Engineer: The target is the DNA-binding transcriptional regulator AraC from Arachnia: MSLSAAQQAARLLAERPEHDWRLDELAALVHLSVSQLGRMFSRRFGRTPMRFLMYLRARLLATLLRETDLPIAEAMNKVGWRSRGHAARYFKAVFGVSPSNYRGSGYVTNDSVPSE

The starting minibinder is: DEDTAPGETPEERRERVAERERAFQAYERAQRRLNRLEAAAPGMGPEEFERRAAEIKAEKARPVDEYLSLYPD

Computed backbone of the complex, before any changes:
Amino acid sequence: MSLSAAQQAARLLAERPEHDWRLDELAALVHLSVSQLGRMFSRRFGRTPMRFLMYLRARLLATLLRETDLPIAEAMNKVGWRSRGHAARYFKAVFGVSPSNYRGSGYVTNDSVPSE
Amino acid sequence: DEDTAPGETPEERRERVAERERAFQAYERAQRRLNRLEAAAPGMGPEEFERRAAEIKAEKARPVDEYLSLYPD
Repeated sequence: MSLSAAQQAARLLAERPEHDWRLDELAALVHLSVSQLGRMFSRRFGRTPMRFLMYLRARLLATLLRETDLPIAEAMNKVGWRSRGHAARYFKAVFGVSPSNYRGSGYVTNDSVPSE
Repeated sequence: DEDTAPGETPEERRERVAERERAFQAYERAQRRLNRLEAAAPGMGPEEFERRAAEIKAEKARPVDEYLSLYPD
């Protein structure tokens, strides 16, 4: 495995996506400055470390919304989001709908499973 | 946004991206198992919980390494 600091940083984010990450904390853990981390991460993955984290949180929020009946704000906090407006905007960018509409549209219209 | 490896055909890119998505879905499945384990925690001894949690966390970490390896260099 490559010893890429960007890969190590991404692994840290994925291991604890709910943790209240700061860029300086993440950079310190992989022995880089914040500037160096940002450049290396974006070069490797095409997005900043915080955008990568938000994508992880959006996907994991979608799972919580379908698998639990937690209030939306509680589900957002569980995956590490503190700002409801930012969370909802980013979730909509990923899934095309708001978190509450995503939960409300929970029907699986799977044409490959015809049931009579 | 330049998610294409040098010399990669469109078909090769589609397969790499599909494989990357499968790895991410494996990560999500492990997270679902961890969520269910956490919900079961009140009826479980702490040593058993920690053992199962550690196992799922290890299973969660592997798909991430695969996912990350499937971005162009």

Analyst: All structures and binding outcomes here are computed predictions, not measurements.

Engineer: What happens on changing binder lysine 60 to tyrosine and aspartate 65 to arginine, both in helix 2?

Analyst: Predicted affinity is lower, so the start remains the running best. Tyr60 keeps the lysine's hydrogen bond to the backbone of target Glu15. Arg65, however, gives up the aspartate's salt bridge with target Arg11 and lies against target Leu3. Losing that charge pair is a plausible cause.

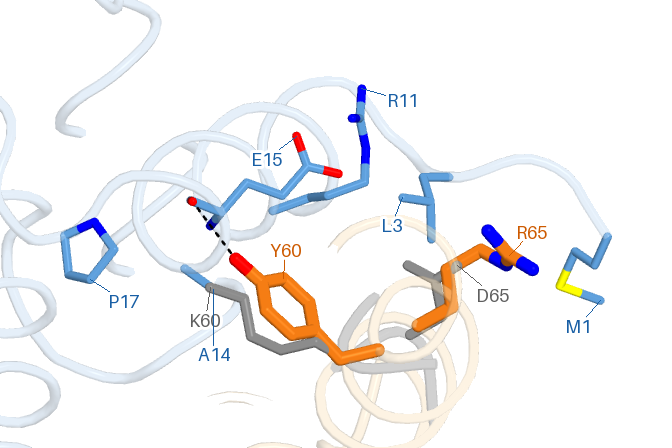
Lysine 60 to tyrosine and aspartate 65 to arginine near target Leu3, Arg11 and Glu15, with old side chains gray, new ones orange and target residues blue. Throughout, dashed lines are the polar contacts of just the one model drawn; a bond that most other predictions lack is treated as absent in the text.

Engineer: In the same helix, what about lysine 60 to arginine with leucine 68 to valine?

Analyst: Predicted binding is greatly reduced. Binder Leu68 nestles among target Gln7, Ala10, Arg11, Phe45 and Phe52, and its backbone hydrogen-bonds to target Arg44. Valine retains only the Phe45 contact, and the binder shifts, although its Arg60 still bonds to target Glu15. Valine is probably too short to fill this site.

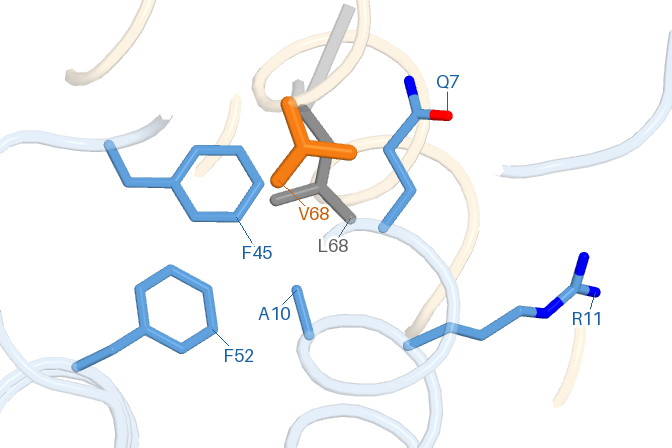
Leucine 68 to valine among target Gln7, Ala10, Arg11, Phe45 and Phe52.

Engineer: And lysine 60 to leucine with leucine 68 to tyrosine?

Analyst: That pair is computed to be strongly unfavorable. Leu60 touches target Glu15, but its side chain cannot hydrogen-bond. Tyr68 meets target Phe45, Arg47 and Phe52 while abandoning Gln7, Ala10 and Arg11. The binder moves, and its residues 68 and 71 lose their backbone bonds to target Arg44, suggesting the ring fits poorly.

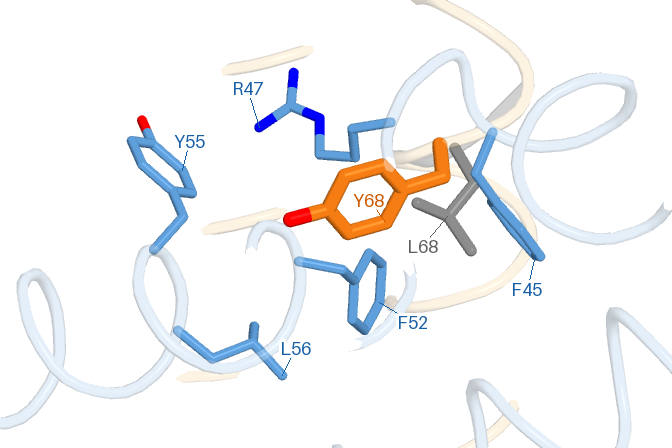
Leucine 68 to tyrosine near target Phe45, Arg47 and Phe52, with the old binder overlaid on the new pose.

Engineer: In helix 1, how does phenylalanine 24 to arginine fare with arginine 36 to proline?

Analyst: It is predicted to be very harmful. Originally, Phe24 rests against target Tyr55, Leu56 and Arg59, while Arg36 only grazes target Glu67. The mutant cannot be placed reliably. Arg24 might repel target Arg59, and proline could disrupt the helix, so either mutation may be responsible.

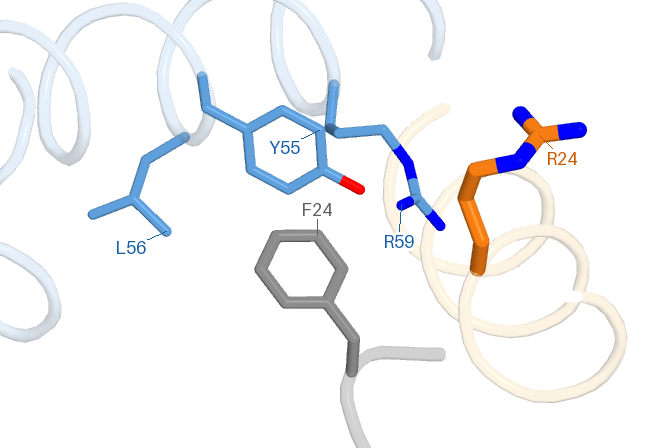
Phenylalanine 24 to arginine, overlaid on the earlier pose beside target Tyr55, Leu56 and Arg59.

Engineer: What about phenylalanine 24 to glutamine and arginine 32 to asparagine, also in helix 1?

Analyst: Predicted binding is essentially unchanged, and neither mutation is kept. Gln24 contacts only target Arg59. Asn32 loses the arginine's salt bridge to target Glu67 but hydrogen-bonds to the backbone of target Leu60. New contacts elsewhere, including binder Gln31 with target Pro17, may help offset the losses.

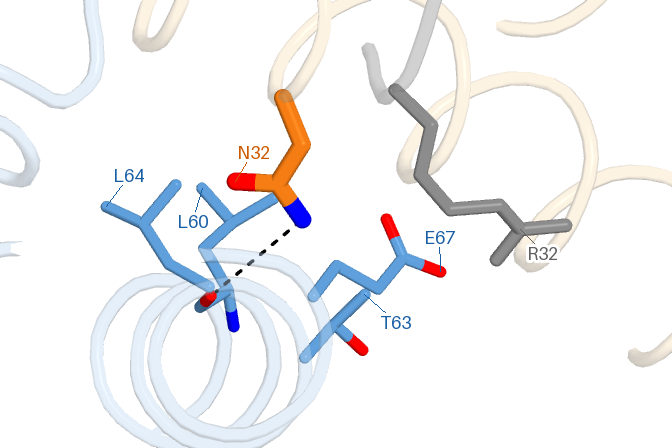
Arginine 32 to asparagine near target Leu60, Thr63 and Glu67.

Engineer: Suppose those mutations are phenylalanine 24 to tryptophan and arginine 32 to lysine.

Analyst: Together they are predicted to destabilize the complex. Trp24 trades target Tyr55 for Leu60, which binder Gln31 stops touching. Lys32 preserves the salt bridge with target Glu67 but leaves target Thr63. The larger ring may disturb neighboring packing, though its effect cannot be separated from the lysine's.

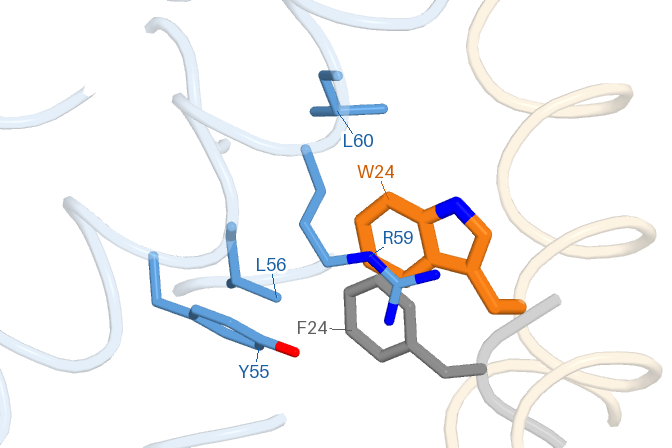
Phenylalanine 24 to tryptophan beside target Tyr55, Leu56, Arg59 and Leu60.

Engineer: How about glutamate 21 to glutamine and glutamate 38 to phenylalanine, along that same helix?

Analyst: This mutant has lower predicted affinity. Binder Glu21 forms a salt bridge with target Arg59, whereas binder Glu38 merely brushes target Lys78. Neither replacement makes a lasting contact. Since glutamine keeps roughly the shape of glutamate, the missing charge at 21 is the likelier explanation.

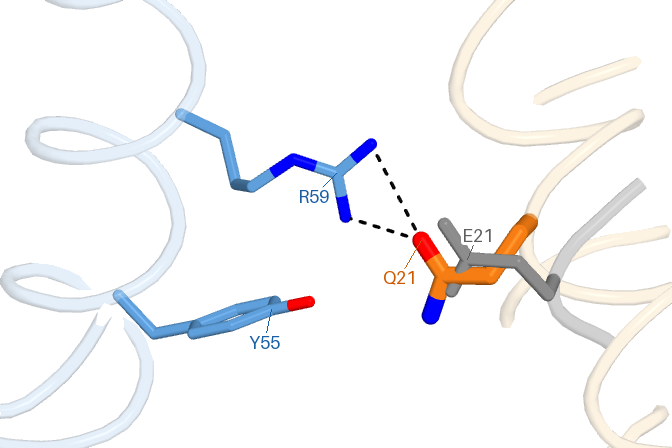
Glutamate 21 to glutamine near target Tyr55 and Arg59.

Engineer: What comes of leucine 68 to tryptophan, with tyrosine 71 to isoleucine in the loop after helix 2?

Analyst: Predicted affinity is far lower. No dependable bound arrangement emerges, so the new contacts are unknown. Both original residues lean on target Phe45 and make backbone hydrogen bonds to target Arg44. Tryptophan may be too bulky for the leucine's site, while isoleucine removes an aromatic partner for Phe45.

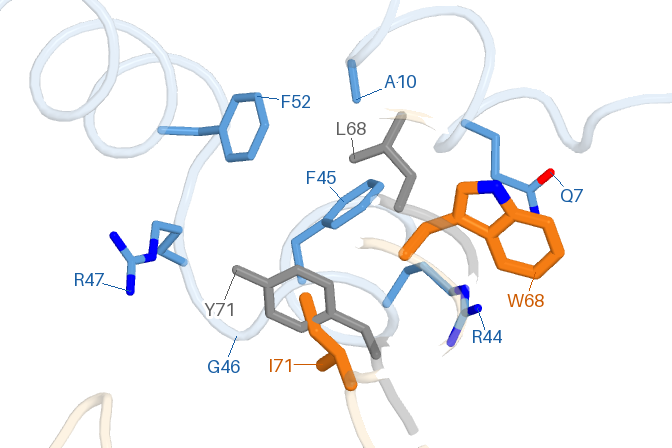
Leucine 68 to tryptophan and tyrosine 71 to isoleucine near target Arg44, Phe45 and Phe52.

Engineer: And phenylalanine 24 to glutamate with arginine 36 to lysine?

Analyst: The combination is computed to be highly unfavorable. The binder's placement is uncertain, but lysine is a conservative change at a marginal contact, so suspicion falls on Glu24. Burying its charge against target Tyr55 and Leu56 could cost more than any attraction to target Arg59 repays.

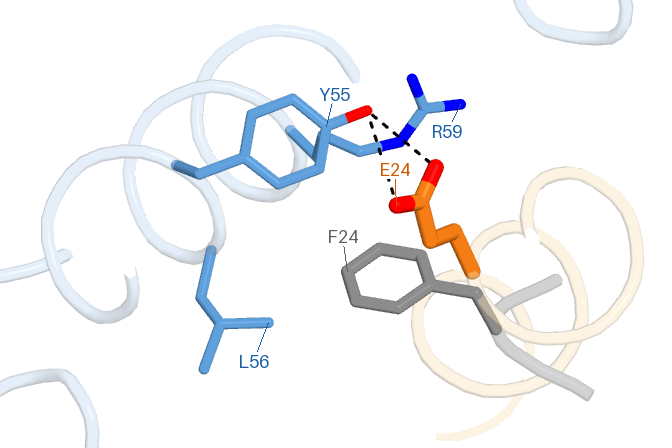
Phenylalanine 24 to glutamate beside target Tyr55, Leu56 and Arg59.

Engineer: Take one mutation in each helix: glutamate 28 to tryptophan and lysine 60 to tryptophan.

Analyst: Predicted binding is sharply reduced. Binder Glu28 normally lies against target Arg59 and pairs with its charge, while binder Lys60 bonds to the backbone of target Glu15. The mutant has no trustworthy docked structure. Tryptophan cannot replace the salt bridge, and two large rings may be hard to accommodate.

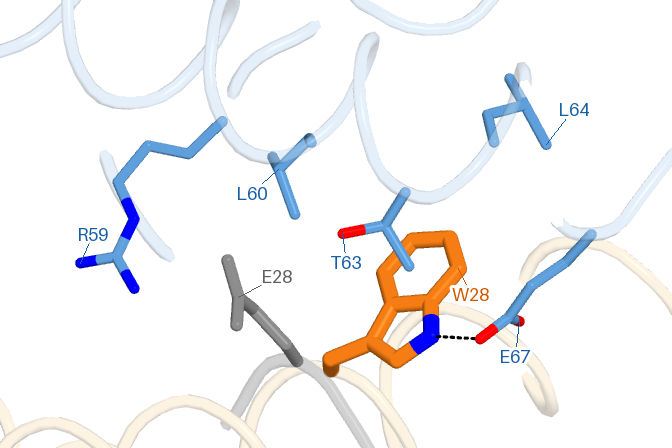
Glutamate 28 to tryptophan near target Arg59, Leu60 and Thr63.

Engineer: What about glutamate 28 to arginine with aspartate 65 to phenylalanine?

Analyst: These mutations are predicted to be harmful. They remove salt bridges to target Arg59 and Arg11. The binder settles differently, with its Arg28 pairing with target Glu67 and its Phe65 touching target Leu3, Gln7 and Phe45. These contacts apparently fail to compensate for the original charge pairs.

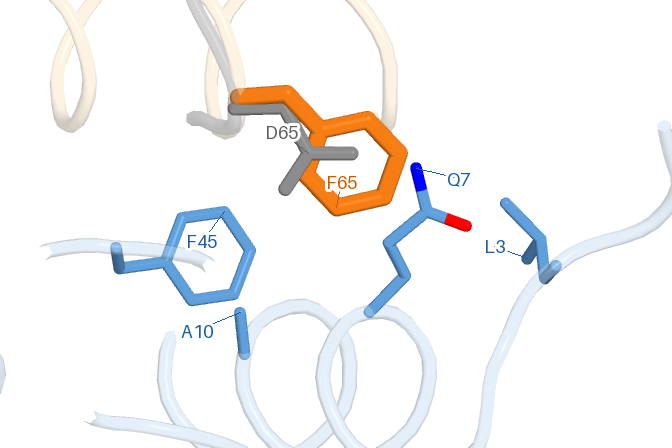
Aspartate 65 to phenylalanine near target Leu3, Gln7 and Phe45, with the old binder overlaid on the new pose.

Engineer: How does phenylalanine 24 to methionine fare with tyrosine 71 to phenylalanine?

Analyst: Predicted binding is improved, and this mutant becomes the running best. Met24 holds target Leu56 and Arg59 but leaves Tyr55. Phe71 keeps the backbone bond to target Arg44 and the contact with target Phe45, and also reaches target Arg47. Flexible, nonpolar methionine may fit more comfortably, but either mutation could supply the gain.

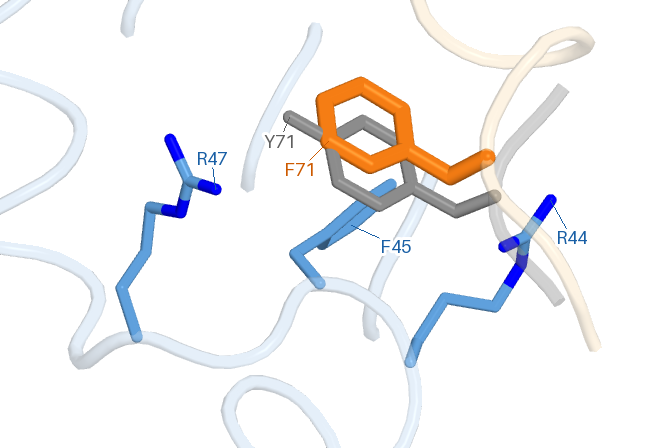
Tyrosine 71 to phenylalanine beside target Arg44, Phe45 and Arg47.

Engineer: On that background, what do tyrosine 27 to arginine, in helix 1, and aspartate 65 to asparagine do?

Analyst: They are predicted to destabilize the complex severely. Binder Tyr27 spans target Ala14 and Leu60 and hydrogen-bonds to the Ala14 backbone. Arginine would bring charge to that nonpolar spot, while Asn65 cannot form a salt bridge with target Arg11. Both explanations are tentative because the mutant's position is unresolved.

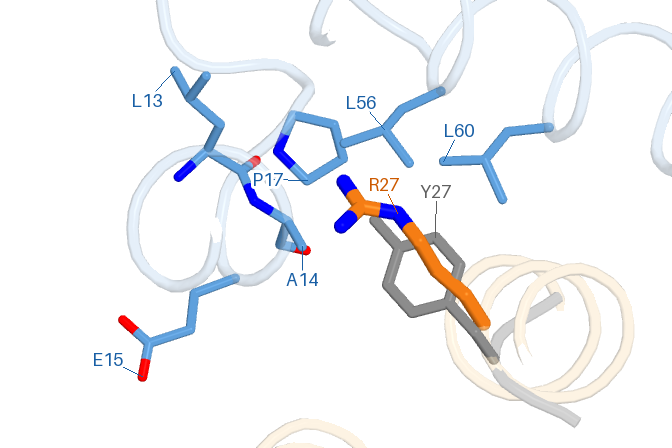
Tyrosine 27 to arginine, overlaid on the earlier pose near target Ala14 and Leu60.

Engineer: And glutamine 31 to tryptophan, in helix 1, with lysine 60 to arginine?

Analyst: Predicted affinity is higher, so both join Met24 and Phe71 in the running best. Gln31 touches only target Leu60, whereas Trp31 also covers target Leu64 and Val79. Arg60 keeps the backbone bond to target Glu15 and lies against that residue, and binder Arg32 regains its starting salt bridge with target Glu67. Covering the hydrophobic patch plausibly helps, though no mutant isolates it.

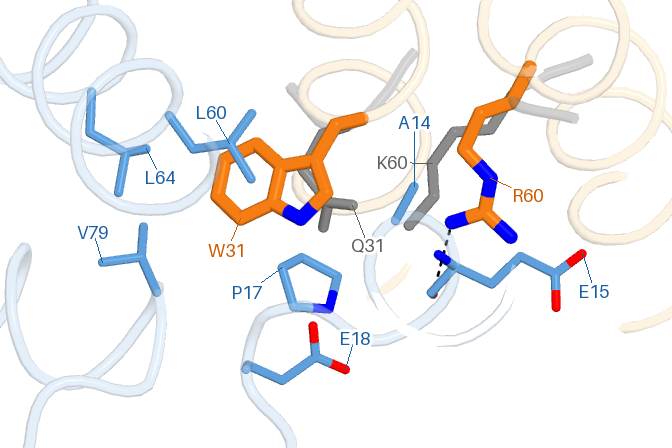
Glutamine 31 to tryptophan and lysine 60 to arginine near target Glu15, Leu60, Leu64 and Val79.

Engineer: What about glutamate 2 to histidine, in the N-terminal loop, with phenylalanine 71 to tyrosine?

Analyst: The pair is predicted to be harmless but no real help, so the running best stands. Unlike Glu2, His2 engages the target, touching Arg44, Phe45 and Gly46 and bonding to the backbone there. Tyr71 makes the same contacts as Phe71, while binder Leu68 loses target Phe52. Added contacts need not raise predicted affinity.

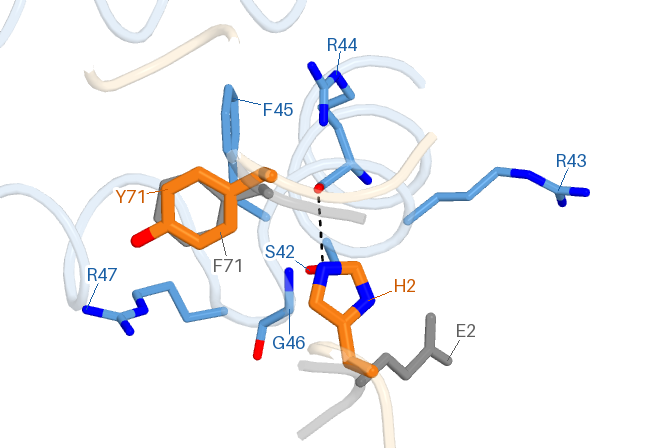
Phenylalanine 71 to tyrosine and glutamate 2 to histidine near target Arg44, Phe45 and Gly46.

Engineer: How about tyrosine 67 to phenylalanine, in helix 2, and phenylalanine 71 to leucine?

Analyst: That mutant is computed to be unfavorable. Phe67 keeps target Phe52 and adds Tyr55. Leu71 touches target Phe45 and Arg47 but loses the backbone bond to Arg44. Binder Val64 and Leu68 also lose contact with target Arg11, and Leu68 with target Ala10, suggesting that helix 2 sits less snugly.

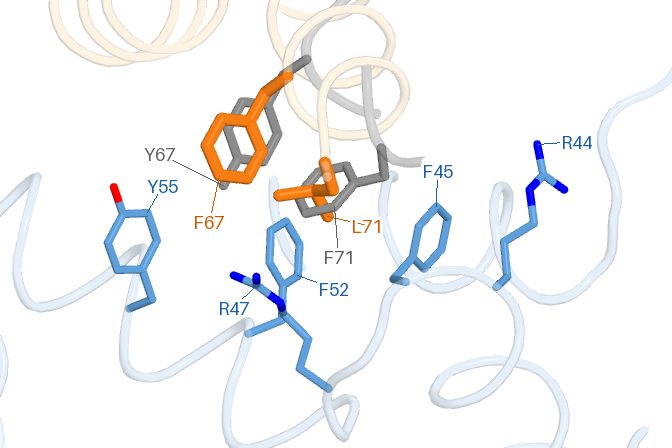
Phenylalanine 71 to leucine and tyrosine 67 to phenylalanine near target Arg44, Phe45, Phe52 and Tyr55.

Engineer: And aspartate 65 to isoleucine with aspartate 73 to glutamate, at the C-terminus?

Analyst: Predicted binding is much reduced. Ile65 forfeits the salt bridge with target Arg11 and scarcely reaches target Leu3. Glu73 forms a salt bridge with target Arg44, which Asp73 only skims in the running best. A charge pair at the tail seemingly cannot substitute for the one on helix 2.

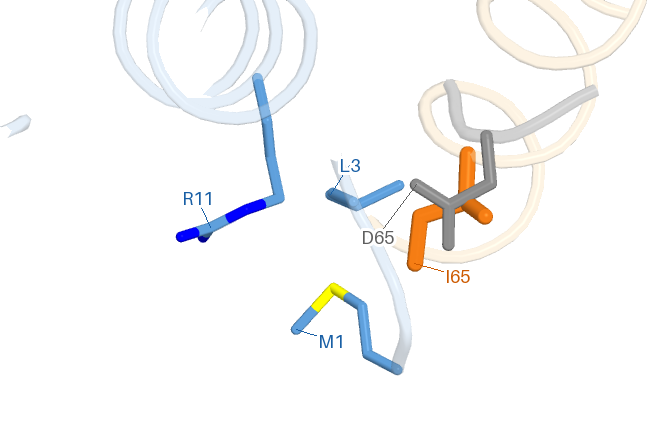
Aspartate 65 to isoleucine near target Met1, Leu3 and Arg11.

Engineer: Which design is best overall?

Analyst: The one carrying Met24, Trp31, Arg60 and Phe71. Its interface is modelled with confidence, and its predicted affinity is far higher than the start's. Its sequence is: DEDTAPGETPEERRERVAERERAMQAYERAWRRLNRLEAAAPGMGPEEFERRAAEIKAERARPVDEYLSLFPD

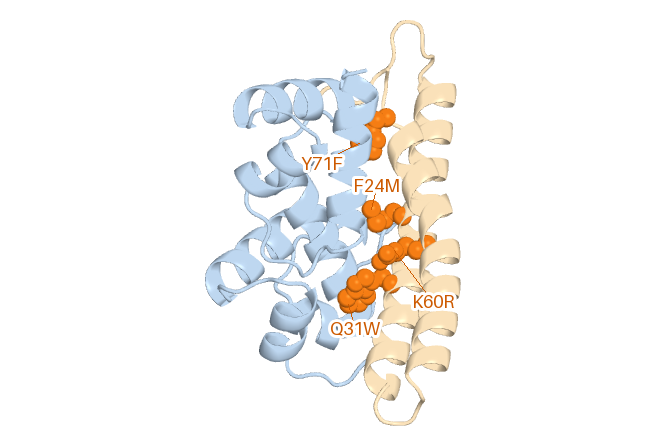
The whole final complex, with the target pale blue, the binder pale orange and side chains that differ from the start as orange spheres.

Engineer: What does this target want from a binder?

Analyst: On binder helix 1, the predictions favor hydrophobic side chains flanked by complementary charges. Met24 meets target Leu56, Tyr27 spans target Ala14 and Leu60, and Trp31 covers target Leu60, Leu64 and Val79. Around them, Glu21 and Glu28 pair with target Arg59, and Arg32 with target Glu67.

On helix 2 and the tail, they favor a hydrogen-bond donor such as Arg60 for the target's Glu15 backbone, aspartate at 65 for target Arg11, and leucine at 68 against target Ala10, Phe45 and Phe52, supported by binder Val64 and Tyr67. An aromatic ring at 71 suits target Phe45, with the binder's backbone bonding to target Arg44.

They disfavor charge at 24 or 27, proline within helix 1, a smaller or aromatic residue at 68, and loss of the acids at 21, 28 or 65. Because the mutations come in pairs, each preference is an inference, best supported at 65 and 68, where every mutant has lower predicted affinity.